How can a small helical protein grip a surface where aromatic and aliphatic side chains lie among exposed backbone groups and a few charges? It has to cover the greasy parts without stranding the polar ones. The target here is a DUF1579 domain-containing protein from Pedobacter sp., and the binder is an 89-residue minibinder.

Target sequence: MEAEVTMLFDGRFLKYDYQSSLNGKLFQGQMIWAYDLGNEKCQCSWVDTFHMGTGILHSEGQATANGFVVTGSYGWIGIDEPWGWRTELEINGDNQFTVTAYNISPQGEEAKATETIYLRKS

Starting binder: PREKFEELEKMVDEAGDDPEKVLEVAYKIKELLESSGLQGFLSNLDPILYWVKKQVKAHKNADPDRRKEIMEDIKEKMRLFIRYVKEYL

The binder meets the target's strands and loops mainly through helices 3 and 4. All structures and shifts in binding come from computation, and none has been checked by experiment. Each design is compared with the parent, the best design so far, and every change names a binder residue.

What does N44H + Y84F + Y88R do to the starting binder?

Result: The design ranks lower and has no reliable pose. In the parent, N44 touches target M52, while Y84 and Y88 on helix 4 lie against target F50 and hydrogen-bond to nearby backbone. Removing one hydroxyl and trading the other ring for a charge may weaken this anchor, but the three effects cannot be separated.

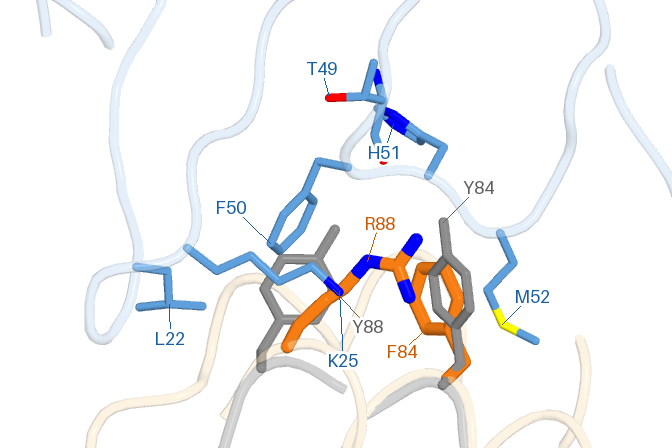
Y88R and Y84F are overlaid on the parent's pose near target L22, K25, F50 and H51, with old side chains gray, new ones orange and target residues blue. Dashes in these pictures mark polar contacts in a single prediction; the description keeps to bonds found in a majority of the models.

How does P47W + Y84A fare?

Result: Predicted binding is reduced, and the placement becomes uncertain. The parent's P47, on helix 3, rests against target Y74 and W83, where a rigid tryptophan may not fit. Alanine at 84 cannot supply the ring that covers target F50, H51 and M52. Either change could be responsible.

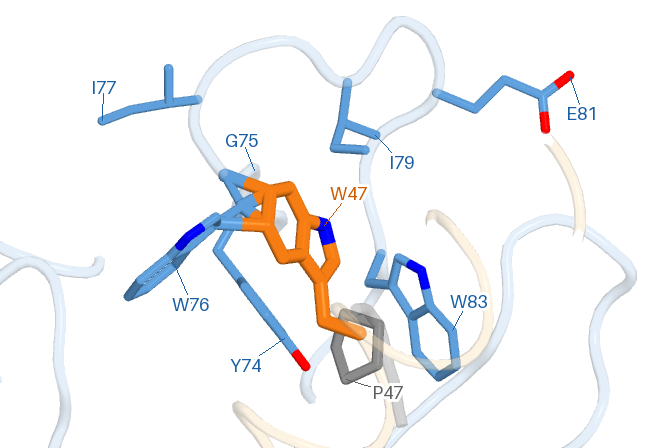
P47W is shown with target Y74, W76, I79 and W83.

What follows from F41Q + K54S, both on helix 3?

Result: The pair is expected to hurt, and no dependable pose emerges. In the parent, F41 nestles against target L22 and F50, and K54 forms a salt bridge with target E81. Glutamine is probably a poor partner for that oily patch, and serine cannot replace the charge.

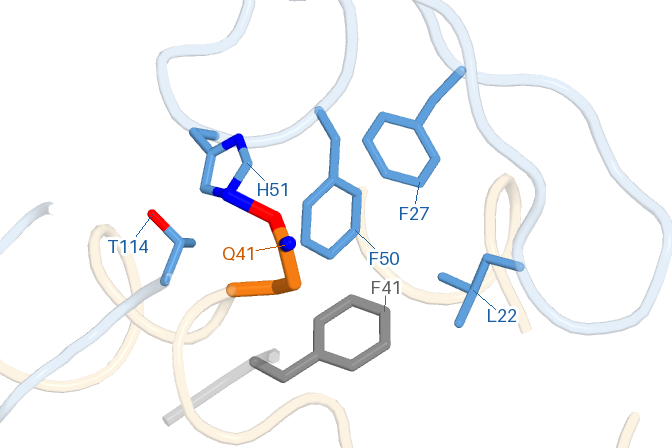
F41Q is shown with target L22, F27 and F50.

And F41I + L80F?

Result: Predicted binding is essentially unchanged. I41 still meets target L22 and F50, and F80 on helix 4 touches target M52 as leucine did, although the binder loses a hydrogen bond to target G78 and a contact with H51. Position 41 seems to accept a nonpolar side chain without a ring.

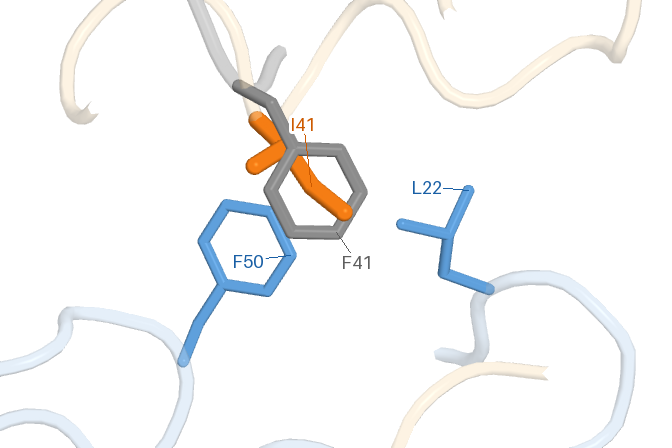
F41I is shown with target L22 and F50.

Where does P47M + Y88W rank?

Result: It ranks higher and becomes the parent. M47 keeps proline's contacts with target Y74 and W83 and also reaches G75, W76 and I79, suggesting that a long, flexible, nonpolar chain suits this aromatic hollow. W88 adds target F27 but gives up a backbone hydrogen bond to N23. This design alone cannot divide the credit.

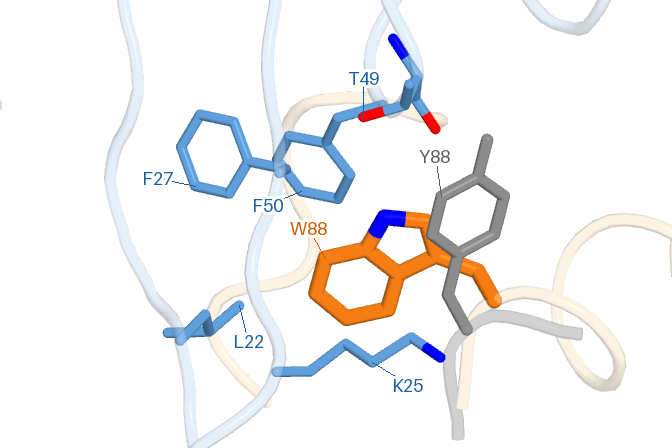
Y88W is shown with target L22, K25, F27 and F50, the old binder laid onto the new pose.

What happens with N44K alone?

Result: The ranking holds about level. The parent's N44 only grazes the target, whereas lysine hydrogen-bonds to the backbone of target H51 and lies along Y74 and W76. Binder M47 and W88 each lose a contact, which may offset the gain. The change is not kept.

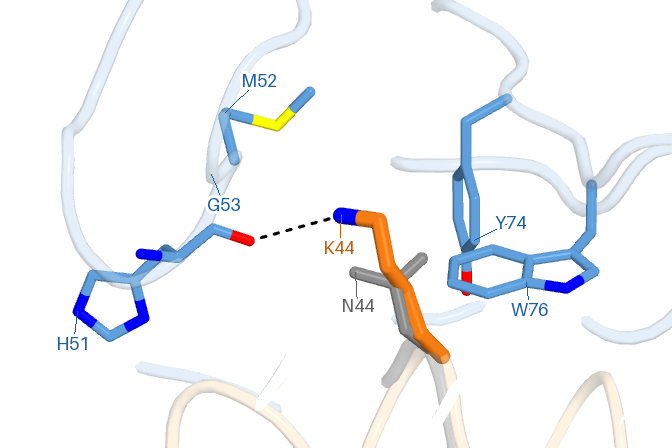
N44K is shown with target H51, Y74 and W76.

Does R83L, on helix 4, alter the prediction?

Result: It is expected to make little difference, and the parent stays. Neither arginine nor leucine touches the target consistently, so a more hydrophobic side chain here presumably has nothing to bury itself against.

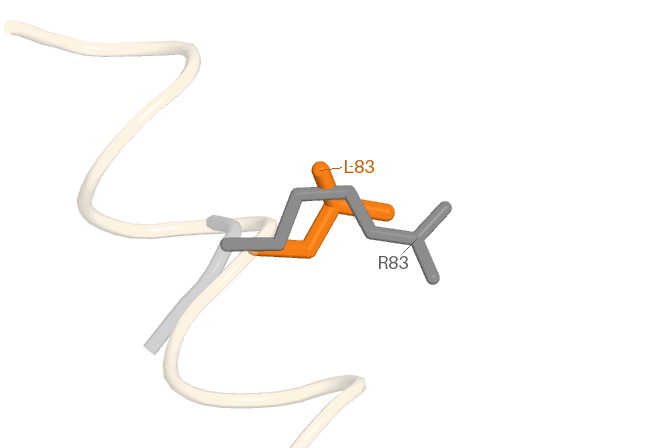
R83L is shown with no target residue close enough to draw.

What about W88Y?

Result: Predicted binding stays about the same, so W88 remains. Tyrosine touches target K25, T49 and F50, without tryptophan's reach to L22 and F27. Because this design is simply the starting binder with P47M, it points to M47 as the main source of the earlier gain. Either ring appears to serve at 88.

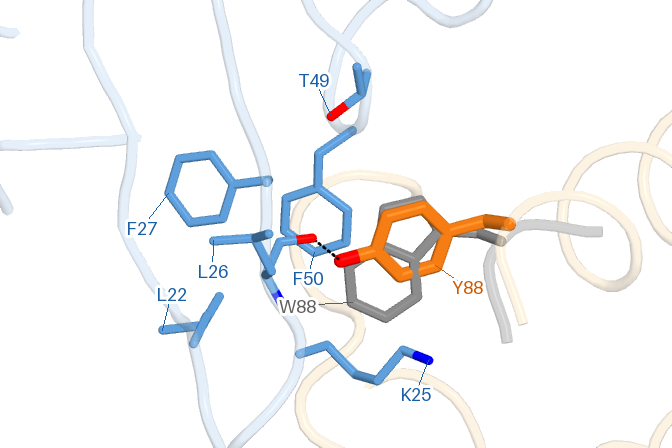
W88Y is shown with target L22, K25, F27, T49 and F50.

How does K77R, on helix 4, compare?

Result: It ranks alongside the parent and is not adopted. Lysine touches target G78, while arginine rests on neighboring I77 and hydrogen-bonds to its backbone. The two long, positive side chains seem to offer comparable ways of meeting this loop.

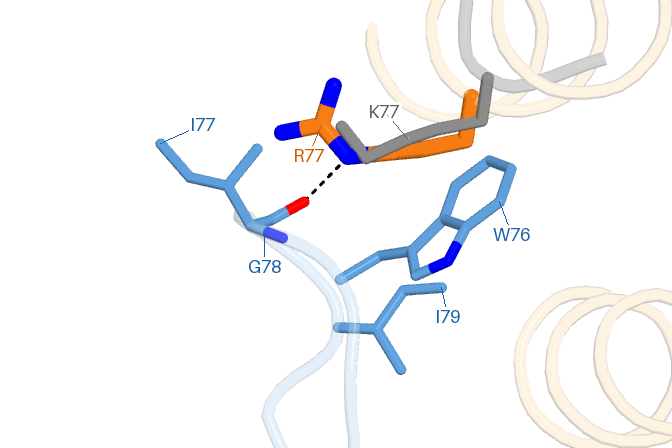
K77R is shown with target W76, I77, G78 and I79.

What is the effect of G40L, on helix 3?

Result: The change is expected to help and is carried forward. Glycine hardly reaches the target, but leucine settles against target F27 and F50, and binder F41 regains contact with target L22. Filling vacant space beside two aromatic rings is the likely benefit, and leucine also favors a helix more than glycine does.

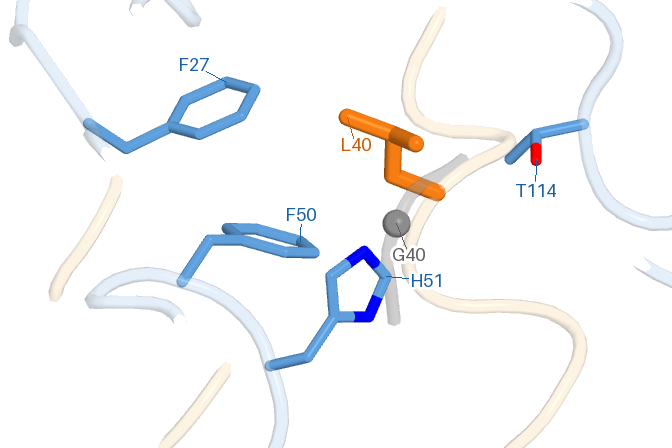
G40L is shown with target F27, F50 and H51.

How does S43D + K77R + E87V perform?

Result: This combination ranks lower. D43 keeps serine's contacts with target W85 and N103, V87 keeps the backbone hydrogen bond to target K25, and R77 exchanges packing on target W76 and G78 for a bond to the I77 backbone. These contacts offer no clear explanation. Since K77R was neutral in an earlier parent, the new charge beside target W85 or the charge lost near K25 may be the cost.

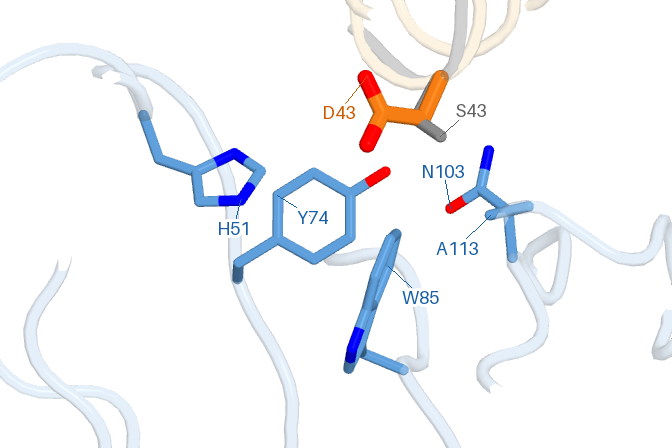
S43D is shown with target Y74, W85 and N103.

What comes of M47K?

Result: Predicted binding is sharply reduced, with no trustworthy pose. The parent's M47 sits among target Y74, G75, W76, I79 and W83. Lysine is similarly long and flexible, so the likely problem is the cost of burying its charged tip in a nonpolar hollow.

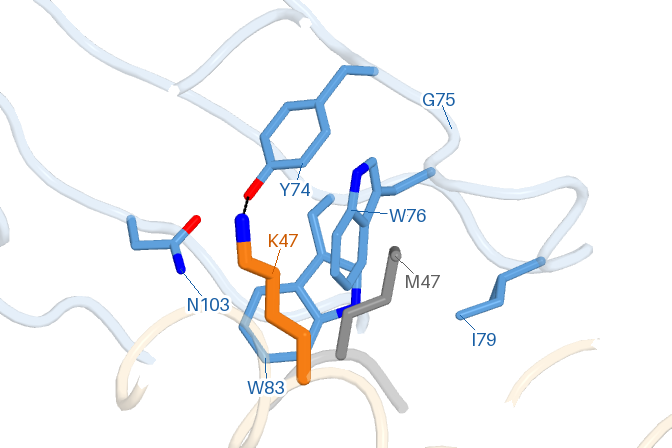
M47K is shown with target Y74, W76, I79 and W83.

Where does Y50L + F81M land?

Result: It ranks about even, leaving the parent in place. On helix 3, L50 covers target W83 and P106 as tyrosine did, and on helix 4, M81 takes over phenylalanine's contact with target W76. Nonpolar bulk seems sufficient at both positions.

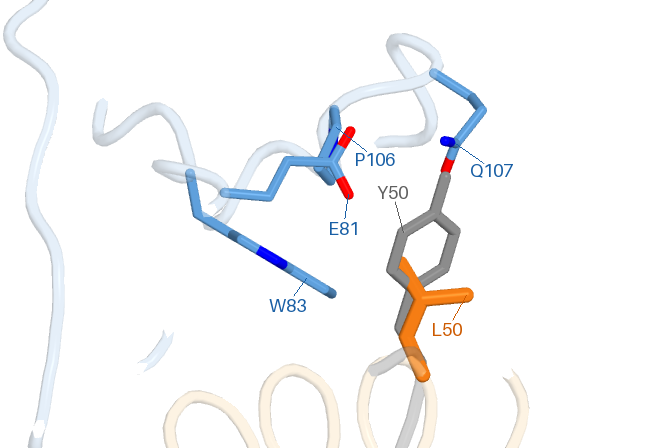
Y50L is shown with target W83, P106 and Q107.

What does S43P + N44K bring?

Result: Predicted binding is improved, and both changes enter the parent. P43 retains serine's contacts with target W85 and N103, including the backbone hydrogen bond. K44 replaces asparagine's hydrogen bond to target W76 with packing on that ring and a bond to the H51 backbone. N44K alone was neutral in an earlier parent, so the gain may need proline, perhaps to stiffen the early part of helix 3, or the two together.

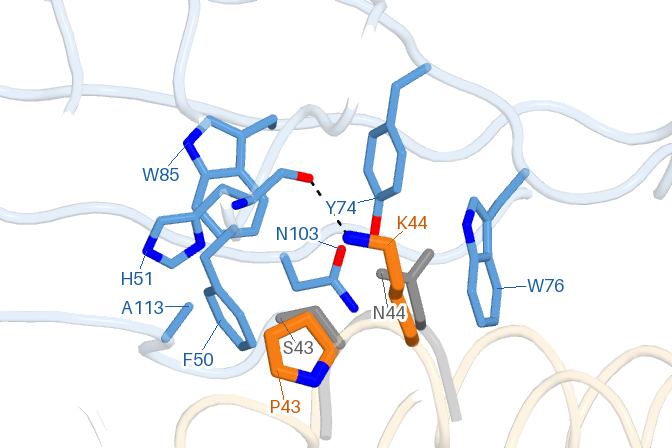
S43P and N44K are shown with target H51, Y74, W76, W85 and N103.

How is K77A + F81W + E87H ranked?

Result: It ranks far lower. Alanine abandons lysine's contacts with target I77 and I79, and binder L80 also loses I77. W81 still touches target W76, and H87 keeps the backbone bond to target K25. A looser hold on the loop around target I77 is a plausible cause, though crowding by tryptophan or the loss of glutamate's charge could contribute.

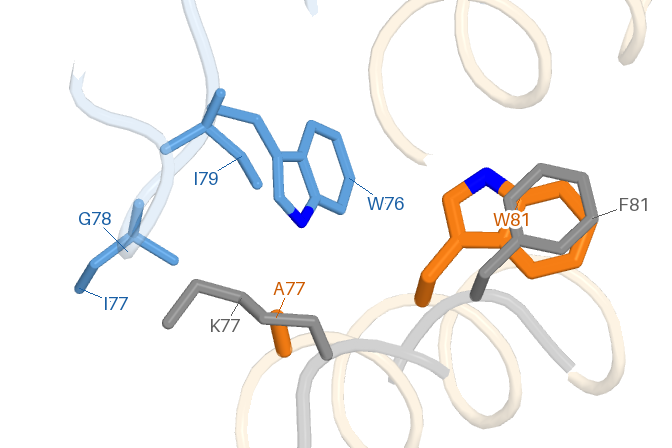
K77A and F81W are shown with target W76, I77 and I79.

What is predicted for I48V + L80V + Y84W?

Result: The set is expected to help, and it becomes the parent. V48 on helix 3 stays on target W76, and V80 on helix 4 stays on target I77. W84 spans target F50 and W76 as tyrosine did, despite losing the hydrogen bond to the F50 backbone, and binder K44 gains target Y74. Two smaller side chains may make room for a broader ring, but the contacts shift little and no single change can be credited.

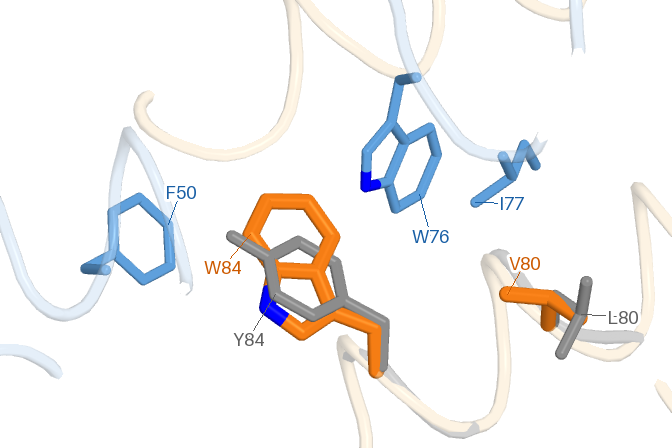
Y84W and L80V are shown with target F50, W76 and I77.

How does L40N + K44Q + E87D turn out?

Result: Predicted binding is reduced, and the parent stands. N40 keeps target F50 but loses F27. Q44 gains target M52 while losing Y74 and the bond to the H51 backbone, and D87 preserves the backbone bond to target K25. A polar side chain on the aromatic patch would fit the lesson of G40L, but its share of the loss is unknown.

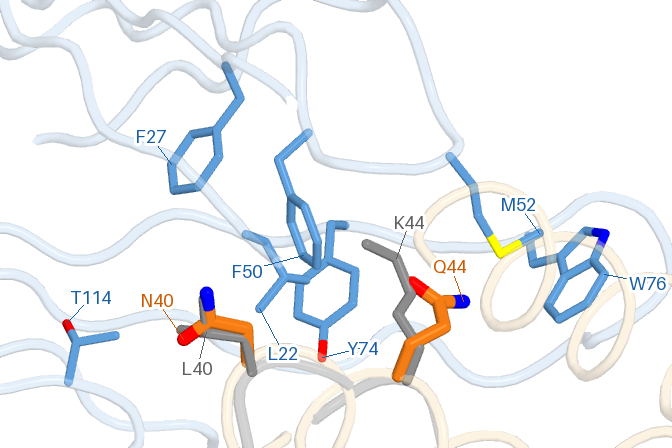
L40N and K44Q are shown with target F27, F50, M52, Y74 and W76.

The best design overall carries G40L + S43P + N44K + P47M + I48V + L80V + Y84W + Y88W. It ranks far higher than the starting binder, and its interface is predicted with confidence.

Final binder: PREKFEELEKMVDEAGDDPEKVLEVAYKIKELLESSGLQLFLPKLDMVLYWVKKQVKAHKNADPDRRKEIMEDIKEKMRVFIRWVKEWL

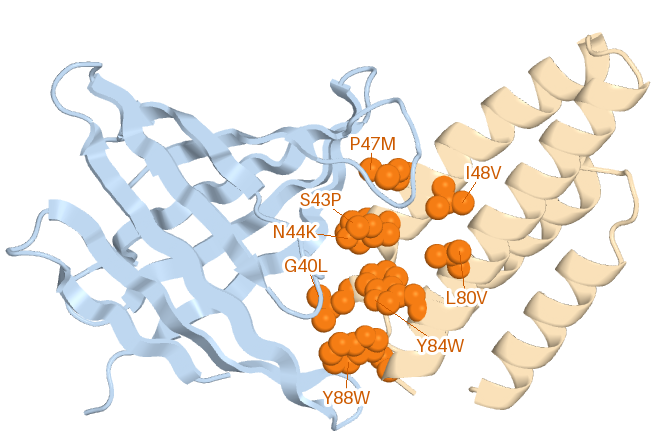
The whole final complex is shown with the target pale blue, the binder pale orange and side chains that differ from the start as orange spheres.

The predictions favor a binder that covers two aromatic patches. The clearest preferences are methionine at binder 47, in the hollow lined by target Y74, W76, I79 and W83, and leucine at binder 40, against target F27 and F50. Around target L22 and F50, they favor a nonpolar residue at binder 41 and a large ring at 88. Tryptophan at binder 84 links the patches, accompanied by valines at 48 and 80, while binder 50 and 81 accept aromatic or aliphatic side chains.

At the edges, the favored binder pairs P43 with K44, keeps a long, positive side chain at 77, and retains K54 opposite target E81 and E87 beside target K25, although support for several of these comes only from combined changes. Above all, the predictions argue against a charge at 47. More tentatively, they discourage polar residues at 40 and 41, aspartate at 43, alanine at 77 and losing the ring at 84 or 88.